# Fitting a nanobody to a charged site on a DUF7344 protein

The chemical problem at this site is that its greasy surface comes mixed with charge. Leucine, isoleucine and aromatic side chains sit among aspartates, a glutamate and an arginine, so a binder has to cover the former without stranding the latter away from water. The target is a DUF7344 domain-containing protein from Halobacteria, possibly just one domain of it.

Target sequence: MTQQQLYPREIDDLLNLIANHRRRSVLSYFRDSTADVTSVSTLANEISDQCPGDAERVARQLHHSALPRLADAGVVDYDARSNVVQYRGHTELEILLDGIADL

Starting nanobody (VHH): QVQLVESGGGSVQAGGSLRLSCAASGNISSIKVMGWFRQAPGKEREGVAALDLVRGKTYYADSVKGRFTVSLDNAKNTVYLQMNSLKPEDTALYYCAAAPYPGFGRRFQTDFYNYWGQGTQVTVSA

The predicted pose of the binder on its target:
Amino acid sequence: MTQQQLYPREIDDLLNLIANHRRRSVLSYFRDSTADVTSVSTLANEISDQCPGDAERVARQLHHSALPRLADAGVVDYDARSNVVQYRGHTELEILLDGIADL
Amino acid sequence: QVQLVESGGGSVQAGGSLRLSCAASGNISSIKVMGWFRQAPGKEREGVAALDLVRGKTYYADSVKGRFTVSLDNAKNTVYLQMNSLKPEDTALYYCAAAPYPGFGRRFQTDFYNYWGQGTQVTVSA
């Protein structure tokens, strides 16, 4: 199988996705998880020490900003009514995150 | 192509120990994750443990955490599953699997893995 090649704009889009610390914290949560589903409250509690504000504020920011942005990119499915987050995965994004986490 | 061969299965009384081996061969330099799965009669195949080969990080299902340990012997290209304090509910056909991708949150999903062994039977009697 030949190596997958990304166009410059696709690389820019991936870098923009990880340019935000809350979005990186969400991805890192799933990086270390054995499951691909969680609740917004569990997620907020687990990442709150990496984000400004308490867990309640983090949960609101996830609901209004970070999760919708990741959902628009197809990285998660987010059901605002049930507050369930389903991680769908993104191979290139995961490779990029692993690369910067080790720097 | 990657080939995976499990060994080390057998019968043991509850409370006993076994060590499973998964020997990998072929184009193994591309592999980033290895996983252990099991399938009990009448049940679906379930994830048990996984090893991120790049970061050296291990992951365990809640049902085996503290009892099972994954390790790697780079010189032999072999991943081990040390199973201690075995219970009758651990009885299953055990498989190793390998994938060339990081697999955030999906290392316990069967469809994440590209390569599979044929399995080794573990039987734990009461």

Numbering runs sequentially along each chain, with no antibody scheme. Every structure here is a model, and each effect on binding is a computational judgement of that model, not a measurement.

Each design is made from the best one so far, the incumbent, and compared with it. Mutations always belong to the binder.

## The CDR3 tip and its CDR2 neighbours

Checked in silico, Phe104→Gly looks like a major downgrade. In the incumbent, this CDR3 ring nestles among the target's Phe30, Arg31, Tyr87, Glu94, Leu97 and Asp98, while its backbone hydrogen-bonds to Glu94. With glycine, the model cannot place the binder reliably. Nothing else changes, so the ring probably acts as an anchor.

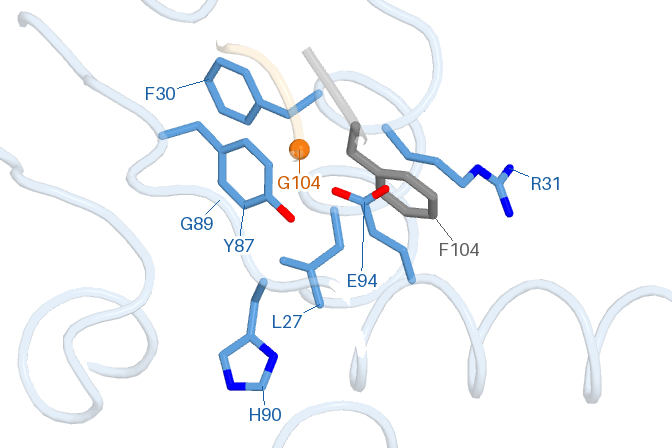
Phe104→Gly near target Phe30, Arg31, Tyr87 and Glu94, with the old side chain gray, the new one orange and target residues blue. Throughout, dashed lines are the polar contacts of just the one model drawn; a bond that most other predictions lack is treated as absent in the text.

The predicted affinity of the Arg55→Met, Gly103→Leu, Phe104→Lys variant comes out far behind the incumbent's. Binder Arg55 normally forms a salt bridge with target Asp32, and the Gly103 backbone hydrogen-bonds to Glu94. No trustworthy complex emerges. Putting a charge where the ring sat is a likely culprit, though the mutations cannot be separated.

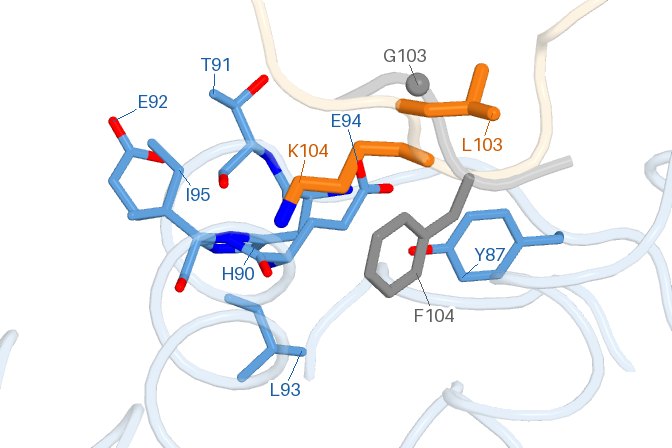
Phe104→Lys and Gly103→Leu, overlaid on the incumbent's pose near target Tyr87, Thr91 and Glu94.

If the binder gets Lys57→Arg, Tyr59→Arg and Phe108→Tyr, it will likely bind much worse. Lys57 pairs with target Asp32, Tyr59 lies against Asp32 and Thr34, and Phe108 touches Thr34. Arginines seem natural beside an aspartate, yet the docking becomes uncertain. Crowded positive charge in CDR2 is one possible reason.

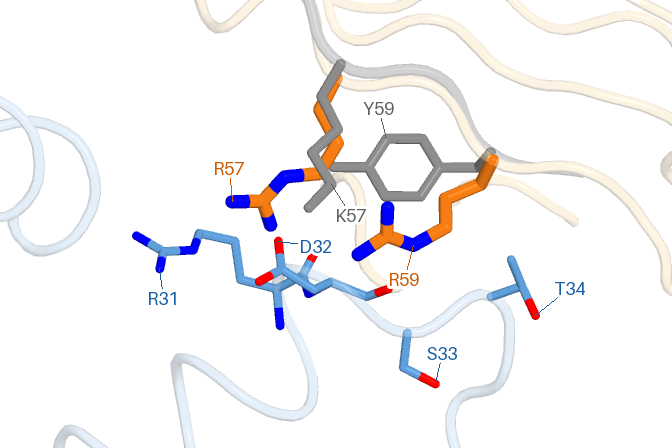
Tyr59→Arg and Lys57→Arg, overlaid on the incumbent's pose beside target Asp32 and Thr34.

Should Gly103→Pro, Phe104→Ile and Phe108→Ser be made, predicted recognition deteriorates sharply, with no dependable binding mode. Proline has no backbone NH to offer target Glu94, isoleucine lacks the broad face of a ring, and serine offers little surface to Thr34. Any of these could contribute.

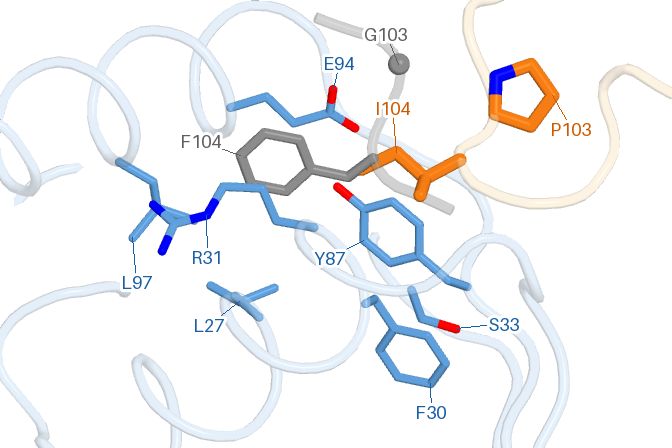
Phe104→Ile and Gly103→Pro near target Phe30, Arg31, Glu94 and Leu97.

The binder with Gly105→Gln, Phe108→Leu and Gln109→Leu is expected to bind far less avidly than the incumbent. Gly105 makes backbone-to-backbone hydrogen bonds with target Phe30 and Asp36, an approach that may leave little room for glutamine. Leucine also cannot reproduce the hydrogen bond from Gln109 to Asp36. The model settles on no clear arrangement.

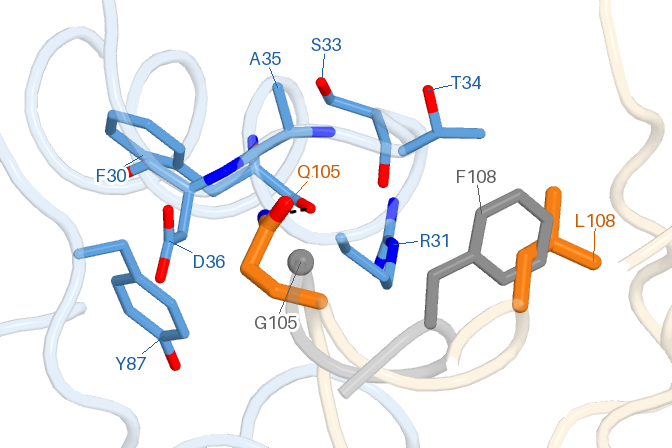
Gly105→Gln and Phe108→Leu beside target Phe30, Thr34 and Asp36.

With Tyr59→Val, Gly103→Ile and Phe104→Pro, the modelled hold on the target loosens drastically. The design gives up the ring that lay on target Asp32 and Thr34 as well as the one beside Phe30, and it stiffens the backbone facing Glu94. Its placement is too uncertain to show which matters most.

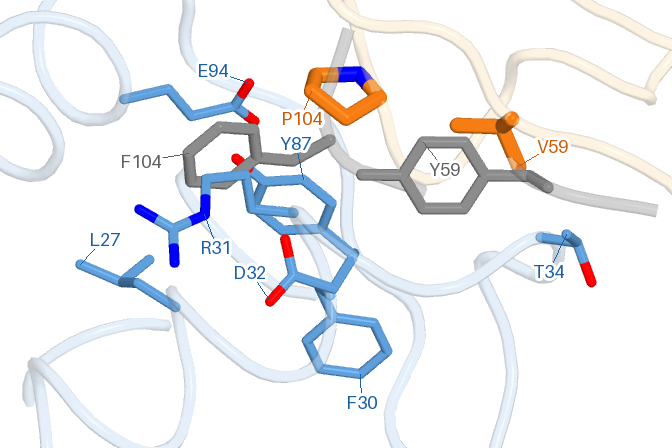
Phe104→Pro and Tyr59→Val near target Phe30, Asp32, Thr34 and Glu94.

## Along the target's Phe30 to Asp36 stretch

Gly105→Lys, tested on its own in silico, looks like a severe downgrade. Lysine might have paired with target Asp36, but the backbone bonds to Phe30 and Asp36 give way to a complex the model cannot resolve. I infer that this spot needs the close approach, or the backbone freedom, that glycine allows.

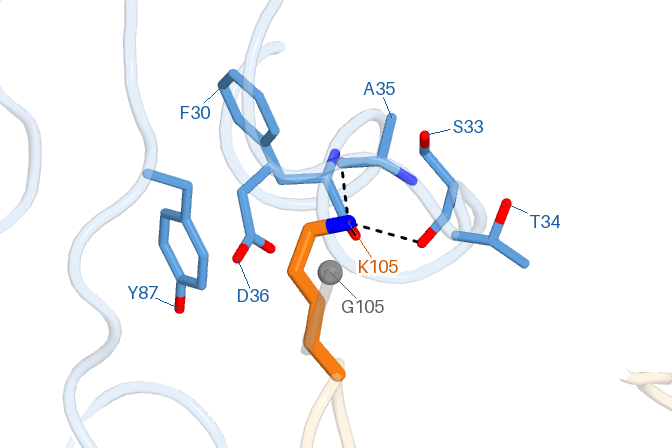
Gly105→Lys beside target Phe30, Ser33 and Asp36.

The computed affinity of the Phe108→Leu variant falls behind the incumbent's. Leucine still touches target Thr34, so the local contact does not explain the drop. The binder's Phe104, however, loses its backbone hydrogen bond to Glu94, which hints that the ring at 108 helps shape the loop.

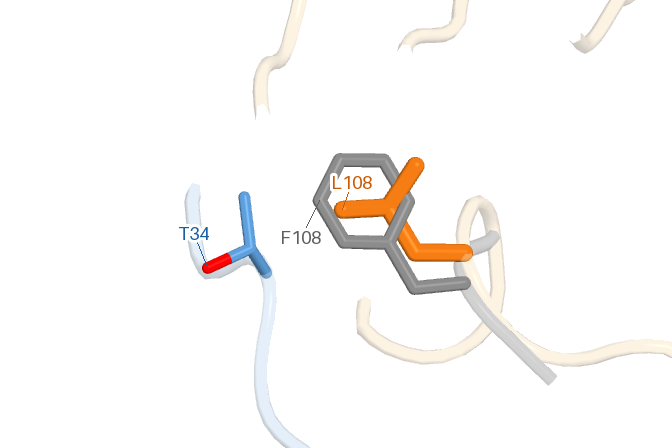
Phe108→Leu next to target Thr34.

Given Lys57→Leu, Gly105→Asp and Arg106→Thr, the binder is predicted to bind much worse, and no credible docking remains. Leucine cannot keep the salt bridge to target Asp32, and the new aspartate would bring like charge toward Asp36. Arg106 only grazes Gly89, but replacing it removes more positive charge facing an acidic surface.

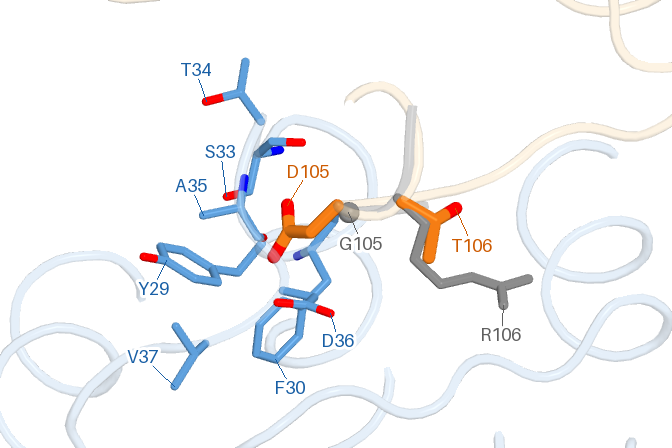
Gly105→Asp and Arg106→Thr, overlaid on the incumbent's pose near target Phe30, Thr34 and Asp36.

Should Tyr59→Lys, Phe104→Gln and Phe108→Leu go in together, recognition is expected to suffer badly. The model finds no convincing fit once these aromatic contacts are gone. Leu108 is already unfavorable alone, and polar glutamine is probably a poor partner for target Phe30 and Leu97.

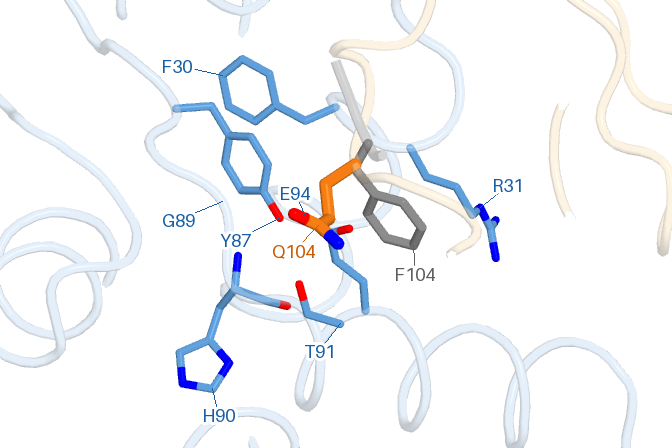
Phe104→Gln, overlaid on the incumbent's pose among target Phe30, Arg31, Tyr87 and Glu94.

## The helix face and its acidic rim

The binder with Tyr101→Ser should, by prediction, bind more avidly than the incumbent. Serine keeps the tyrosine's contact with target Thr91, and the binder's Phe104 now also reaches Leu27. Shedding bulk may let the CDR3 tip seat more snugly. This design becomes the incumbent.

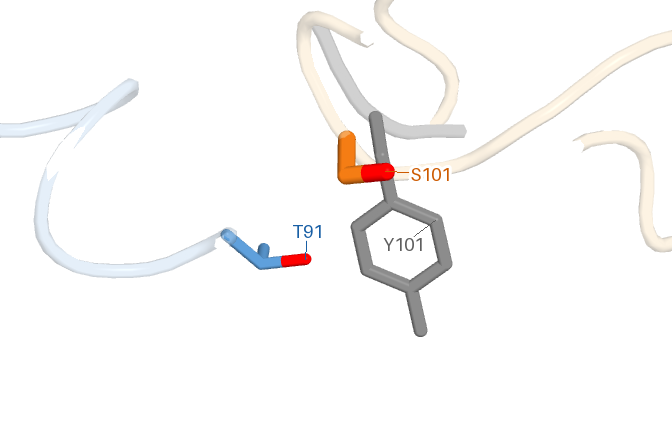
Tyr101→Ser next to target Thr91.

With Arg55→Asn and Gly105→Thr present, the predicted grip loosens. In this incumbent, Arg55 leans on target Arg31 and pairs with target Asp102, whereas asparagine only brushes Arg31 and Asp32. Threonine fits against Phe30, Ser33, Ala35, Asp36 and Tyr87, but the glycine's backbone hydrogen bonds vanish. So do the Gly103 bond to Glu94 and the contacts with Thr91 and Leu27. Gains by binder Val54 and Tyr59 apparently do not compensate.

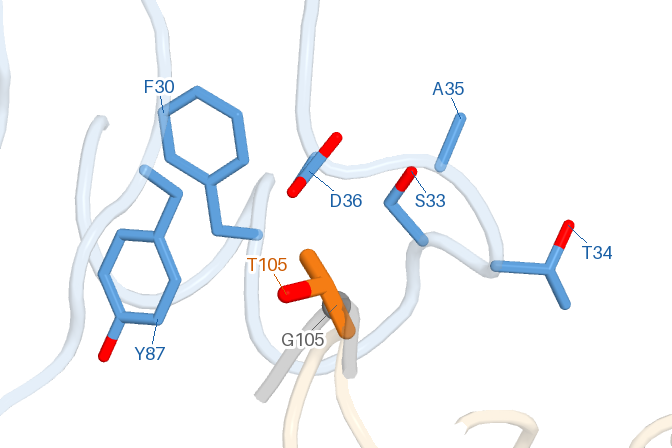
Gly105→Thr among target Phe30, Ser33, Ala35, Asp36 and Tyr87.

Run in silico, Lys32→Arg with Thr58→Ala looks like an upgrade. The CDR1 lysine merely rests on target Ile95, while arginine, with its longer reach, forms a salt bridge to Asp98. Binder Ser101 gains a hydrogen bond to Thr91, and Tyr59 gains one to target Asp32 while leaving Thr34. Position 58 has no consistent contact either way, so arginine is the likelier contributor, though it is not tested alone. Both mutations carry forward.

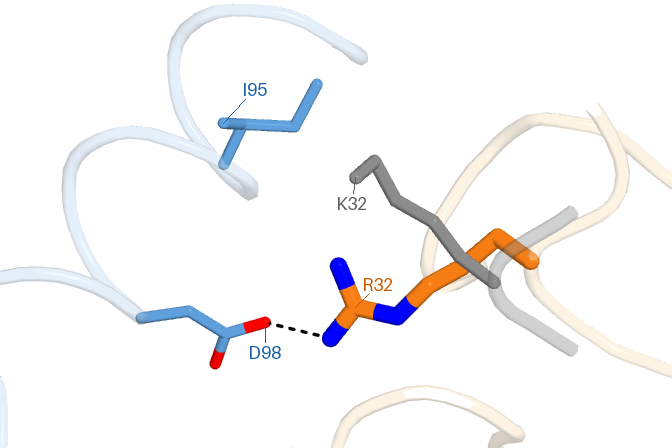
Lys32→Arg near target Ile95 and Asp98.

The Tyr59→Trp, Phe104→Trp, Gln109→Arg variant comes out ahead of the incumbent in predicted affinity. Trp104 keeps the ring's surroundings, apart from target Tyr87, and retains the backbone bond to Glu94. Trp59 stays against target Asp32 and hydrogen-bonds to its backbone, and Arg109 turns a hydrogen bond with Asp36 into a salt bridge. Binder Arg106 settles against Asp36 and Gly89, while Phe108 leaves Thr34. The credit cannot be divided, and all three mutations enter the new incumbent.

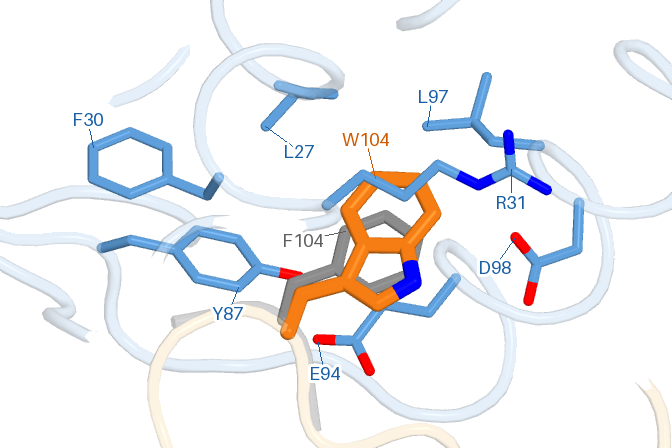
Phe104→Trp among target Leu27, Phe30, Arg31, Glu94, Leu97 and Asp98.

## The central hollow and its flanks

If the binder receives Ser101→Gly, Gly105→Leu and Arg109→Asn, it will likely bind far worse. The mutations remove the hydroxyl bonded to target Thr91 and the charge paired with Asp36, and add bulk where the backbones meet. No reliable complex results. Leu105 is suspect given the earlier lysine there, but it is not isolated.

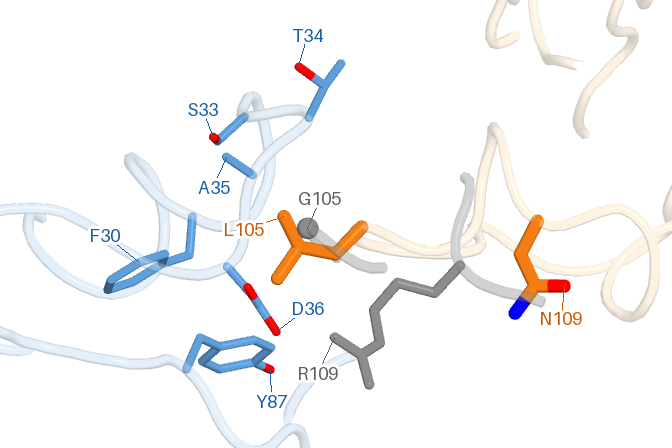
Gly105→Leu and Arg109→Asn near target Phe30, Thr34 and Asp36.

Should Arg32→Glu and Lys57→Phe be made, computed recognition falls steeply. Glutamate replaces the salt bridge to target Asp98 with likely repulsion, phenylalanine loses the lysine's contact with target Asp32, and neither engages the target consistently. Binder Arg55 swings from Asp32 toward Asp98 and Asp102, and Ser101 leaves Thr91. Stripping positive charge seems to unsettle the interface.

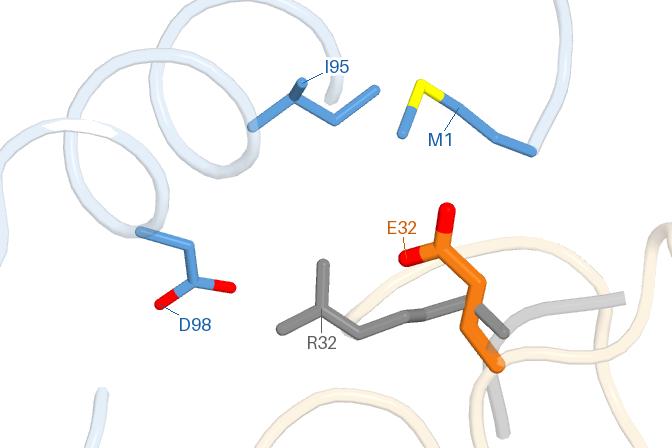
Arg32→Glu near target Ile95 and Asp98.

The binder with Trp104→His and Gly105→Leu is predicted to bind much less avidly, and its position on the target becomes doubtful. Histidine is smaller and more polar than tryptophan, so it probably covers target Leu27, Phe30 and Leu97 poorly. Leucine could equally be responsible by obstructing the backbone pairing next door.

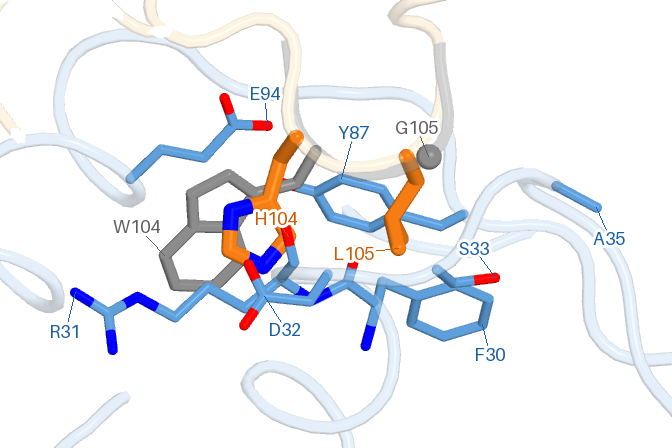
Trp104→His and Gly105→Leu, overlaid on the incumbent's pose near target Phe30, Arg31, Tyr87 and Glu94.

With Arg55→His, the modelled hold on the target weakens. Histidine touches target Asp98 but gives up the salt bridge to Asp32 and the contact with Arg31. Binder Lys57 takes over that bridge, and Trp59 and Phe108 reach Thr34. However, Trp59 leaves Asp32, Trp104 leaves Phe30, and Ser101 loses its hydrogen bond. Arginine appears worth keeping despite the like charge of nearby Arg31.

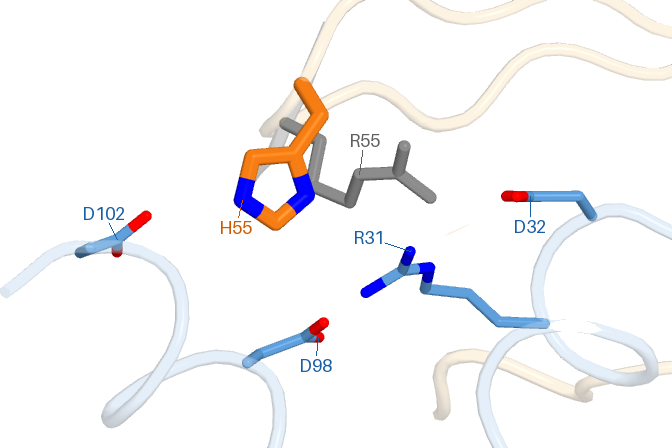
Arg55→His near target Arg31, Asp32, Asp98 and Asp102.

Checked computationally, Pro102→Gly looks like a large downgrade. Proline sits against target Glu94 and Ile95, while glycine makes no lasting contact, and neighbouring Ser101 comes off Thr91. New contacts from Trp59 to Thr34 and Trp104 to Tyr87 do not make up for it. Proline probably supplies both a nonpolar surface and loop rigidity.

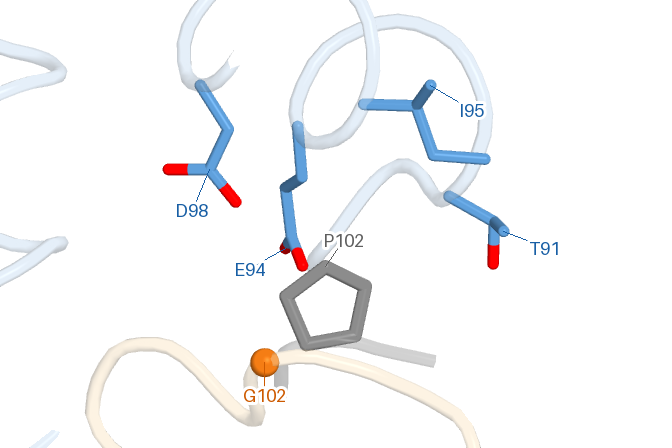
Pro102→Gly near target Thr91, Glu94 and Ile95.

## What this target wants

The best design overall carries Lys32→Arg, Thr58→Ala, Tyr59→Trp, Tyr101→Ser, Phe104→Trp and Gln109→Arg. It is predicted to bind far better than the start, with a confidently modelled interface.

Final sequence: QVQLVESGGGSVQAGGSLRLSCAASGNISSIRVMGWFRQAPGKEREGVAALDLVRGKAWYADSVKGRFTVSLDNAKNTVYLQMNSLKPEDTALYYCAAAPSPGWGRRFRTDFYNYWGQGTQVTVSA

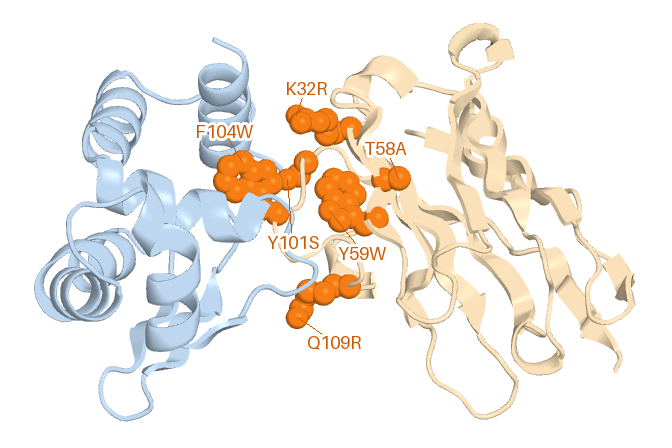
The whole final complex, with the target pale blue, the binder pale orange and side chains that differ from the start as orange spheres.

The predictions favor a CDR3 tip with a large aromatic, tryptophan or phenylalanine, at binder position 104, filling the hollow around target Leu27, Phe30 and Leu97. They favor glycine on both sides of it, with 103 bonding to Glu94 and 105 pairing with the backbone of Phe30 and Asp36, although 103 is never varied alone. Proline suits 102, small polar serine suits 101 opposite Thr91, and phenylalanine is preferred to leucine at 108.

Around that core, the models favor positive charge facing the target's acids: binder Arg32 with Asp98, Arg55 with Asp32, Arg106 with Glu94 and Arg109 with Asp36. Lys57 and an aromatic at 59 also cover target Asp32. Much of this support comes from combined mutations, so individual contributions are less certain.

The predictions argue against losing the large ring at 104, adding a side chain at 105, loosening 102 to glycine, or trading away the basic residues that meet the acidic rim. Extra positive charge is no general cure, since designs with lysine at 104 or 105, or with lysine or arginine at 59, all fare much worse in the models.